Target, ribosome maturation factor RimM from Pajaroellobacter abortibovis: MTVEQSVWVPLAQVVRPHGIKGELRLKLYCSSSDLLLHVRTALLRSSFQKKEQHVQIESARRVNEAILIKVQSIQGRTQAEFWKGAQLYVQRGDFLSLEEGEFYACDLEGARVFKRQGNALQEIGQVEEVYDYPTLDAILIRPVGENHCYEVPLIDSFVEEVDPWEKRVILSSSSWSVYS

Starting design, a 68-residue minibinder: RPPHPKVRVNDDPEEIEEAIEELAELLYVEYGGVSKEAYERLMRAPDLEGKAPALVDLLEEYRRRKRR

A model of the two together, with the target as the first chain:
């Protein structure tokens, strides 16, 4: 409880104002993430201005690889310019709206992938992409030292564990023989 | 492009088998990116132990045809 309330996770950096009505153009640290489309409260933190402010997100939309947000307390370009270069944070506790066993796809991108061999774990690569098919999810794995990626459905016959906080995926012992 | 999805590891054998069959049908019937032979091989597999690897092959075929 206390740790979750005290932990803010940086999701994006404010690149510049957008338009004249106070929208902020954000560059996401996880470029495929839509987390900001689902949250309503955030923290803007500017090291340059030595200021931070809790804000309410009125609207958010994706434009190419950026997200534009409208924040309730920022009404024009001058106010938006103040926050140029700031980081936007979301409370870790907002991820607890996930049901047990759920993760956001962006939290798996770049995760280290291991295979189990007996009692040992062997690091084999990292998650390149996450696919959300209509009935099943899958991850695309880039093995260490290889340019060829392998797609693994997220089912327990192939995947033993996913830990988005530690950025770790453990494949079951049988799954690697399919891809090696 | 697509909205940020919530994902999970599916651990229910009946749900997994149904999900595999439905995905294979979508890929073959609606999206059109896989061969009839690959689809039928998956659907004829007798159990999850056979269907899961067949799905991997089907997804690889789909991705190859769609170019990445």
């Amino acid at each position: 409880m206390t740790v979750e309330q005290s932990v803010w996770v940086p999701l994006a950096q404010v690149v510049r104002p957008h338009g004249i009505k106070g929208e902020l153009r954000l560059k996401l640290y996880c470029s495929s993430s839509d987390l900001l489309l689902h949250v309503r409260t955030a923290l803007l933190r500017s090291s340059f201005q030595k200021k931070e402010q809790h804000v309410q997100i009125e609207s958010a939309r994706r434009v190419n690889e950026a997200i534009l947000i409208k924040v309730q307390s920022i009404q024009g370009r001058t106010q938006a310019e103040f926050w140029k270069g700031a980081q936007l944070y979301v409370q870790r506790g907002d991820f607890l709206s996930l049901e047990e066993g759920e993760f956001y796809a962006c939290d798996l991108e770049g995760a280290r992938v291991f295979k189990r061999q007996g009692n040992a774990l062997q690091e084999i690569g990292q998650v390149e992409e996450v696919y959300d098919y209509p009935t099943l999810d899958a991850i695309l794995i880039r093995p260490v030292g290889e340019n060829h990626c392998y797609e693994v459905p997220l089912i327990d016959s192939f995947v033993e564990e996913v830990d988005p906080w530690e950025k770790r995926v453990i494949l079951s012992s049988s799954s690697w023989s399919v891809y090696s | 492009r697509p909205p940020h999805p919530k994902v999970r590891v599916n651990d229910d054998p009946e749900e997994i088998e149904e999900a595999i069959e439905e995905l294979a049908e979508l890929l073959y019937v609606e999206y059109g990116g896989v061969s009839k032979e690959a689809y039928e091989r998956l659907m004829r597999a007798p159990d999850l132990e056979g269907k899961a690897p067949a799905l991997v092959d089907l997804l690889e075929e789909y991705r190859r045809r769609k170019r990445r």

The binder's opening strand pairs with the target's backbone at F103, and the loops flanking it reach target A105 and L154 to D156. Its first and third helices cover target Y131 to T135 and E151 to F158. All structures and binding effects here come from computation, and none is an experimental measurement.

## Trial 1: P5A

Binder P5 makes a backbone hydrogen bond with target A105 and rests against D132. What does P5A do?

Prediction: The design binds more tightly in the model and becomes the running best. A5 keeps the hydrogen bond, and binder R1 now reaches target V130 and D132, although some strand contacts lapse. Removing proline's ring may let the N-terminus settle differently.

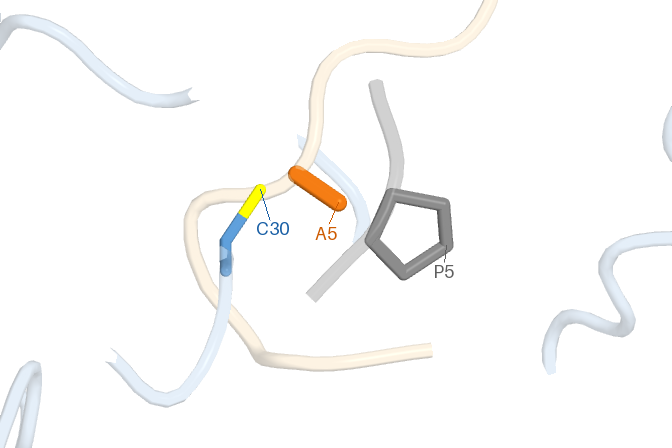
P5A near target C30, with the old side chain gray, the new one orange and target residues blue. In every panel, a dashed line is a polar contact in that particular model; a bond that most other predictions lack is treated as absent in the text.

## Trial 2: R8F and V9A

Binder R8 only grazes the target, while V9 lies against target L154, I155, D156 and V159. How do R8F and V9A fare together?

Prediction: The modelled interaction gets weaker. The binder repositions, with F8 meeting target I155 and bonding through its backbone to L154 and D156, while A9 hardly reaches D156. Lost nonpolar contact at position 9 is a plausible cause, though the mutations are not separated.

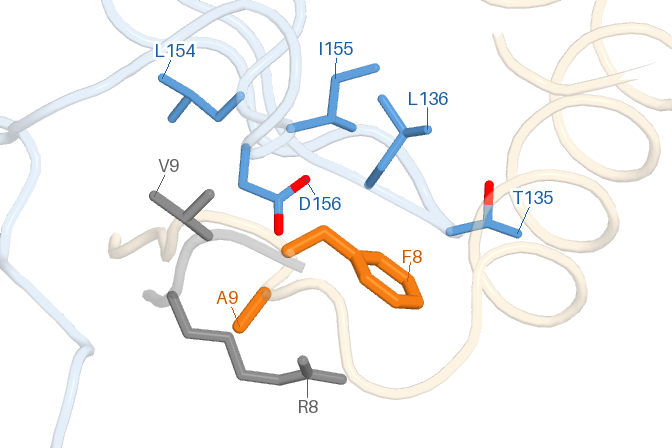
R8F and V9A with target T135, L136 and L154 to D156.

## Trial 3: A19Y

Binder A19, in the first helix, touches target T135 and hydrogen-bonds to it through the backbone. What happens with A19Y?

Prediction: Predicted affinity decreases. Y19 spreads over target P134, T135 and L136, but the hydrogen bond disappears and binder L23 loses target Y133 and L136. The large ring probably disturbs a close fit.

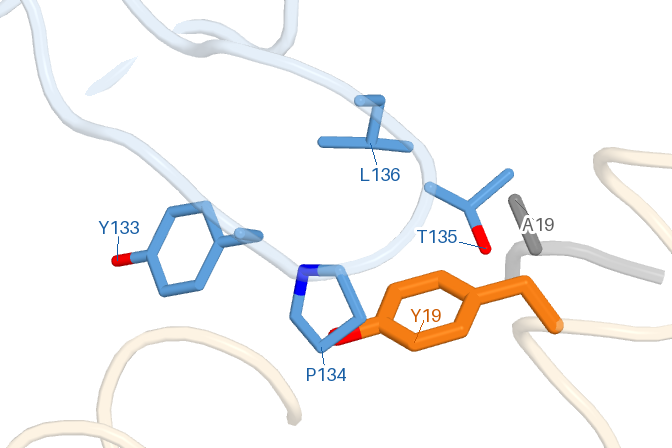
A19Y beside target Y133 to L136.

## Trial 4: L59V

Binder L59, in the third helix, leans on target Y133. Does L59V change anything?

Prediction: Predicted binding is reduced. V59 still touches target Y133, and a distant salt bridge between binder R1 and target D132 goes. The contacts explain little, though shorter, beta-branched valine may suit this helical position less well.

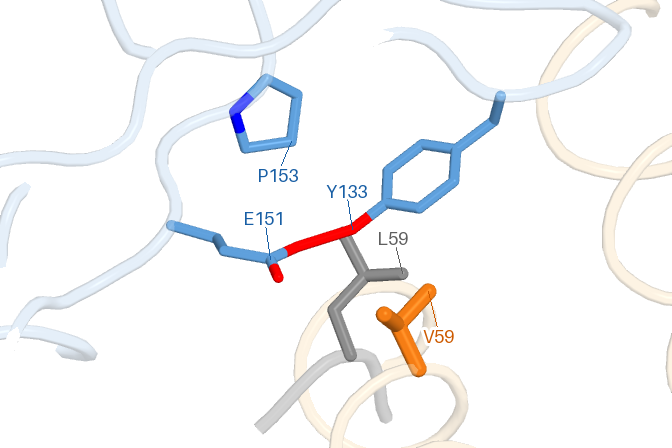
L59V with target Y133, E151 and P153.

## Trial 5: V9W and N10V

Binder V9 contacts target L154 to D156 and V159, and N10 makes backbone hydrogen bonds with L154 and D156. What follows from V9W with N10V?

Prediction: Predicted affinity increases, and both mutations join P5A in the running best. W9 keeps valine's partners, extends to target V162, and hydrogen-bonds to the backbone of G101 and V159. V10 preserves the backbone pairing. Tryptophan seems to fill this largely nonpolar patch better, but the gain belongs to the pair.

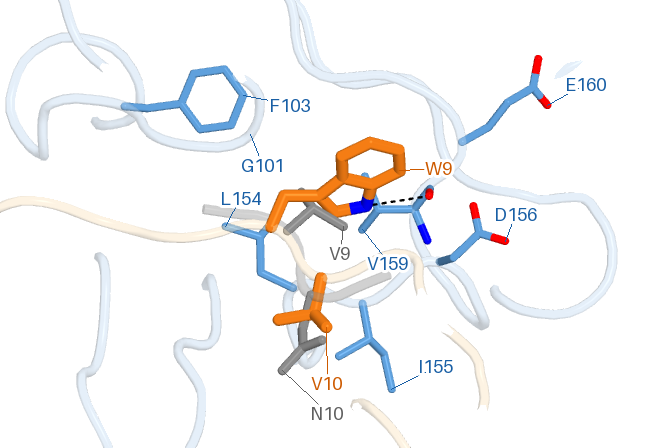
V9W and N10V among target G101, F103, L154 to D156 and V159.

## Trial 6: P2N and K6R

Binder P2 sits against target Y29 and C30, and K6 against target L98. Where do P2N and K6R take the design?

Prediction: It is predicted to bind more weakly. N2 adds a hydrogen bond to the backbone of target Y29, and R6 adds contact with Y104. However, binder P3 loses its backbone bond to target A105, and R1 its salt bridge to D137. A rearranged N-terminus may be responsible.

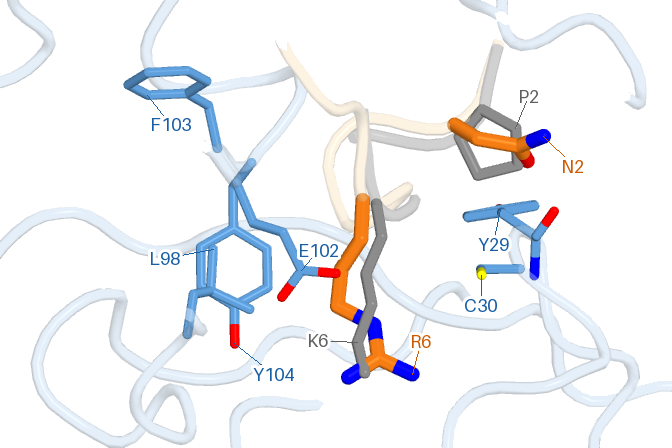
P2N and K6R with target Y29, C30, L98 and Y104.

## Trial 7: L23Q

Binder L23 lies against target Y133 and L136. What is the effect of a polar replacement, L23Q?

Prediction: The modelled interaction weakens. Q23 keeps target Y133 and hydrogen-bonds to T135, but lets go of L136. The new bonds apparently do not repay the loss of nonpolar contact and the cost of taking an amide out of water.

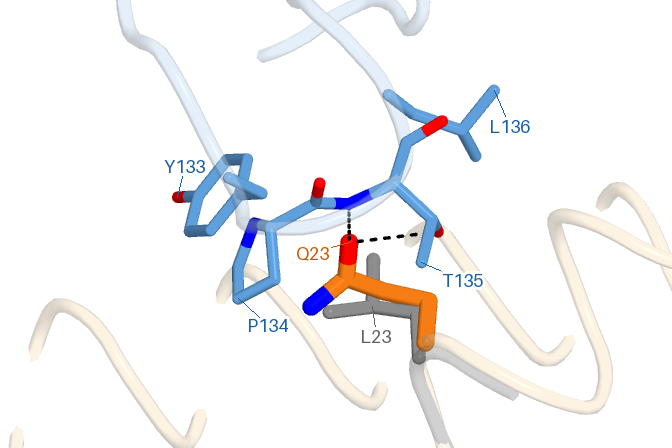
L23Q facing target Y133 to L136.

## Trial 8: V10L and L59M

Binder V10 pairs through its backbone with target L154 and D156, while L59 touches target Y133 and E151. What comes of V10L with L59M?

Prediction: Predicted binding is essentially unchanged, so neither is kept. The old contacts at both positions persist, with L10 adding target I155 and M59 adding P153. These similar nonpolar side chains seem to do much the same job.

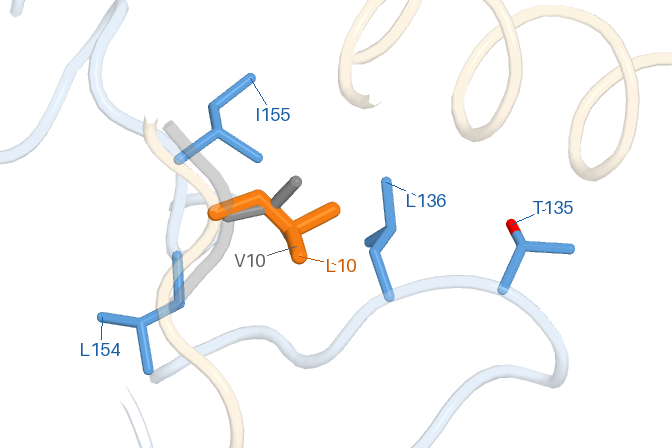
V10L near target T135, L136, L154 and I155.

## Trial 9: P2N

Binder P2 rests on target Y29 and C30. What does P2N do alone?

Prediction: Affinity decreases in the model. N2 retains only target C30, binder H4 also leaves Y29, and R1 parts from D132 and D137. Proline's rigid, nonpolar ring probably helps hold the N-terminus in place, and its loss could account for trial 6.

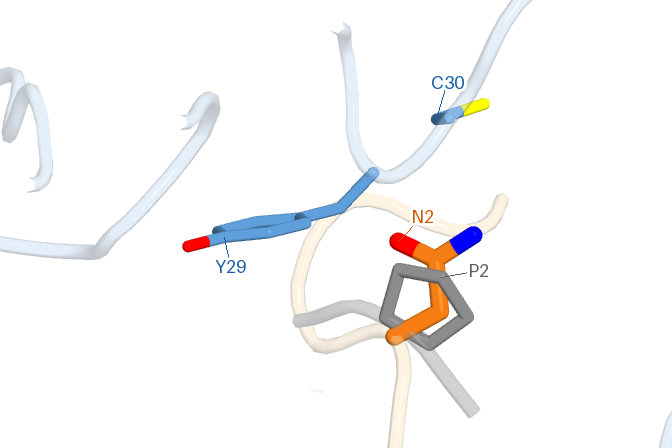
P2N beside target Y29 and C30.

## Trial 10: E60R

Binder E60, in the third helix, has no lasting contact with the target. How does the charge reversal E60R play out?

Prediction: The modelled interaction stays about level, and the running best stands. R60 merely brushes target V178 and Y179, probably too lightly to matter.

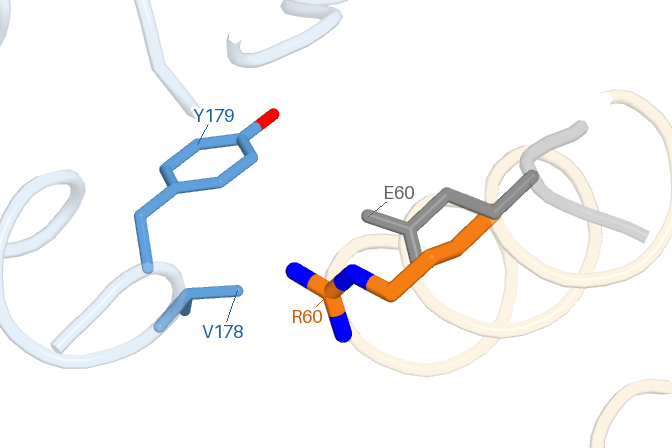
E60R with target V178 and Y179.

## Trial 11: K6R and P53A

Binder K6 touches target L98, and P53 skims target F158 and V178. What do K6R and P53A bring?

Prediction: Predicted affinity hardly moves, and the pair is set aside. R6 still meets target L98, and A53 only skims F158. Arginine preserves lysine's length and charge fairly well, and position 53 seems peripheral.

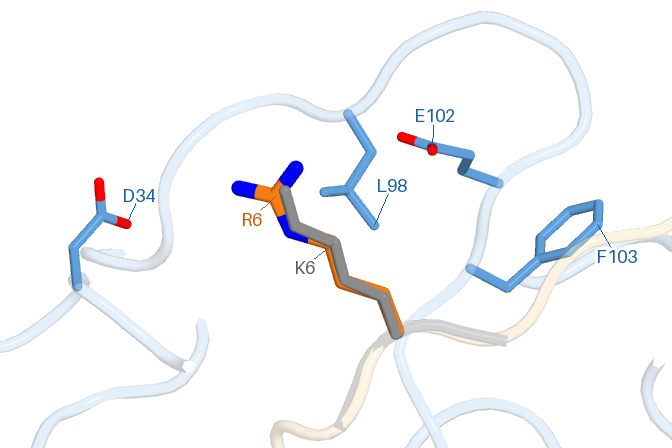
K6R near target L98, E102 and F103.

## Trial 12: E49L

Binder E49, also in the third helix, makes no consistent target contact. Does E49L matter?

Prediction: Predicted binding is about the same, so E49 stays. L49 finds no steady partner either, and a nonpolar side chain presumably offers little without a surface to cover.

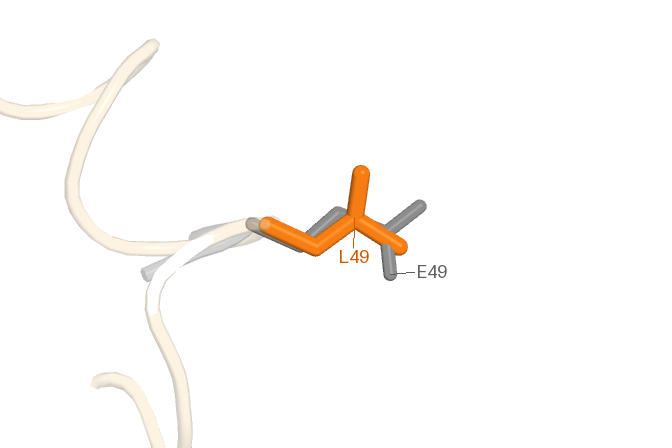
E49L, with no target residue close enough to be drawn.

## Trial 13: P2N and D11T

Binder P2 contacts target Y29 and C30, and D11 lies next to target D156. What results from P2N with D11T?

Prediction: The design is expected to bind more weakly. T11 stays against target D156, and N2 bonds to the backbone of Y29, but binder R1 and P3 lose the same contacts as in trial 6. P2N is the likely cause, given its effect alone.

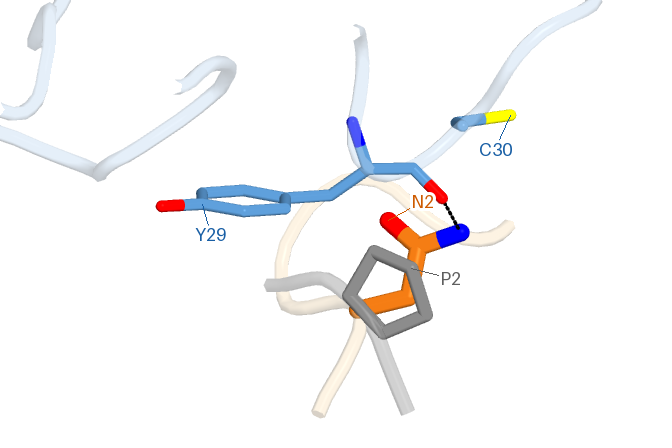
P2N with target Y29 and C30.

## Trial 14: R1S

Binder R1 touches target V130 and D132 and forms a salt bridge with D137. How does the design respond to R1S?

Prediction: Modelled affinity is roughly unchanged, and R1 is retained. S1 hydrogen-bonds to target V130 and D132, which may compensate for the salt bridge. Losing that bridge is therefore unlikely to explain the P2N results by itself.

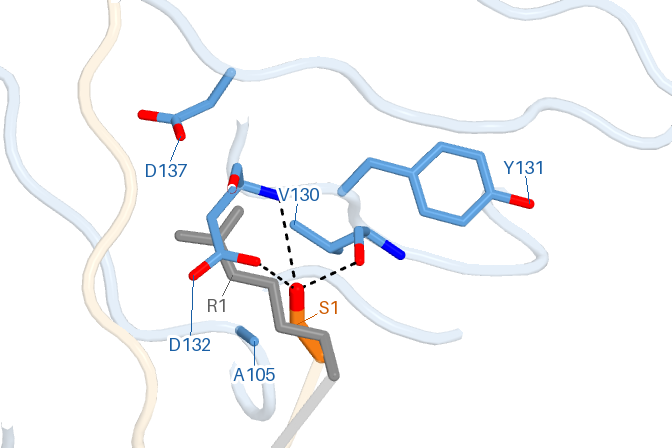
R1S among target V130, D132 and D137.

## Trial 15: K6R and L23Q

Binder K6 meets target L98, while L23 covers target Y133 and L136. What happens when K6R accompanies L23Q?

Prediction: Predicted binding is reduced. R6 keeps target L98, and Q23 again trades L136 for hydrogen bonds to T135. Trials 7 and 11 point to L23Q as the probable cause.

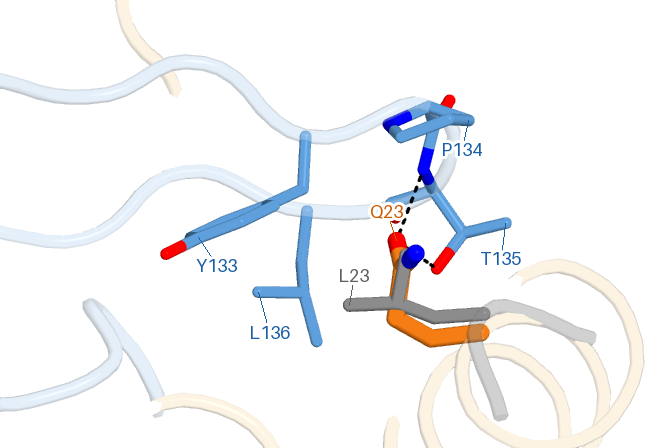
L23Q next to target Y133, T135 and L136.

## Trial 16: E22H

Binder E22, in the first helix, rests against target T135. What difference does E22H make?

Prediction: The modelled interaction is much as before, and the mutation is not kept. H22 touches the same threonine, suggesting that this contact does not depend on a negative charge.

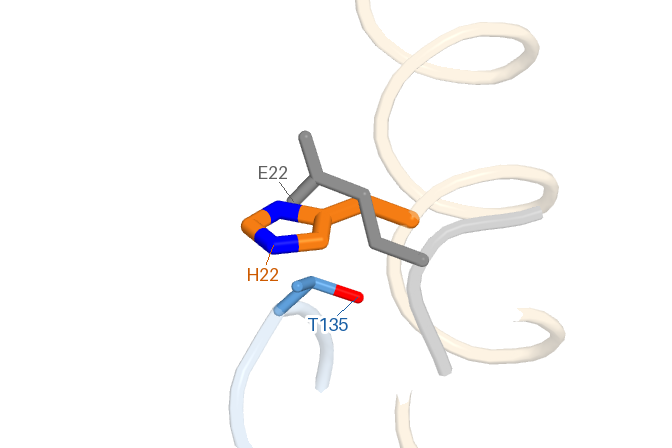
E22H beside target T135.

## What this target wants

The best design overall comes from trial 5. It carries P5A, V9W and N10V and is predicted to bind more tightly than the starting design.

Final sequence: RPPHAKVRWVDDPEEIEEAIEELAELLYVEYGGVSKEAYERLMRAPDLEGKAPALVDLLEEYRRRKRR

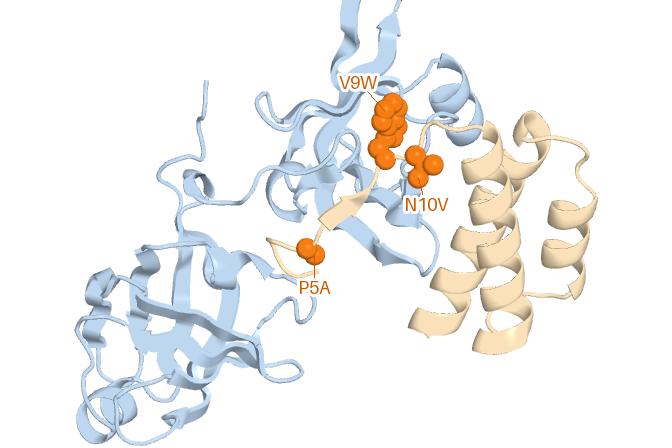
The final complex, with the target pale blue, the binder pale orange and the side chains that differ from the start as orange spheres.

The predictions favor a binder whose N-terminal segment follows the target's backbone, with P3, A5, V7 and V10 hydrogen-bonding to target A105, C106, F103, L154 and D156. They prefer proline at binder position 2, against target Y29 and C30, and alanine over proline at 5. They also favor tryptophan at 9, by target L154, I155, V159 and V162, although it is only tested together with valine at 10.

On the binder's helices, the predictions favor a small residue at 19 against target T135, leucine at 23 against Y133 and L136, and leucine or perhaps methionine at 59 against Y133. Binder positions 1, 6, 22, 49, 53 and 60 appear tolerant of the replacements tried.

The changes to avoid, by these predictions, are asparagine at 2, a bulky ring at 19, glutamine at 23, valine at 59, and R8F combined with V9A. In these models, an added hydrogen bond or contact does not pay when it disrupts a close fit already in place.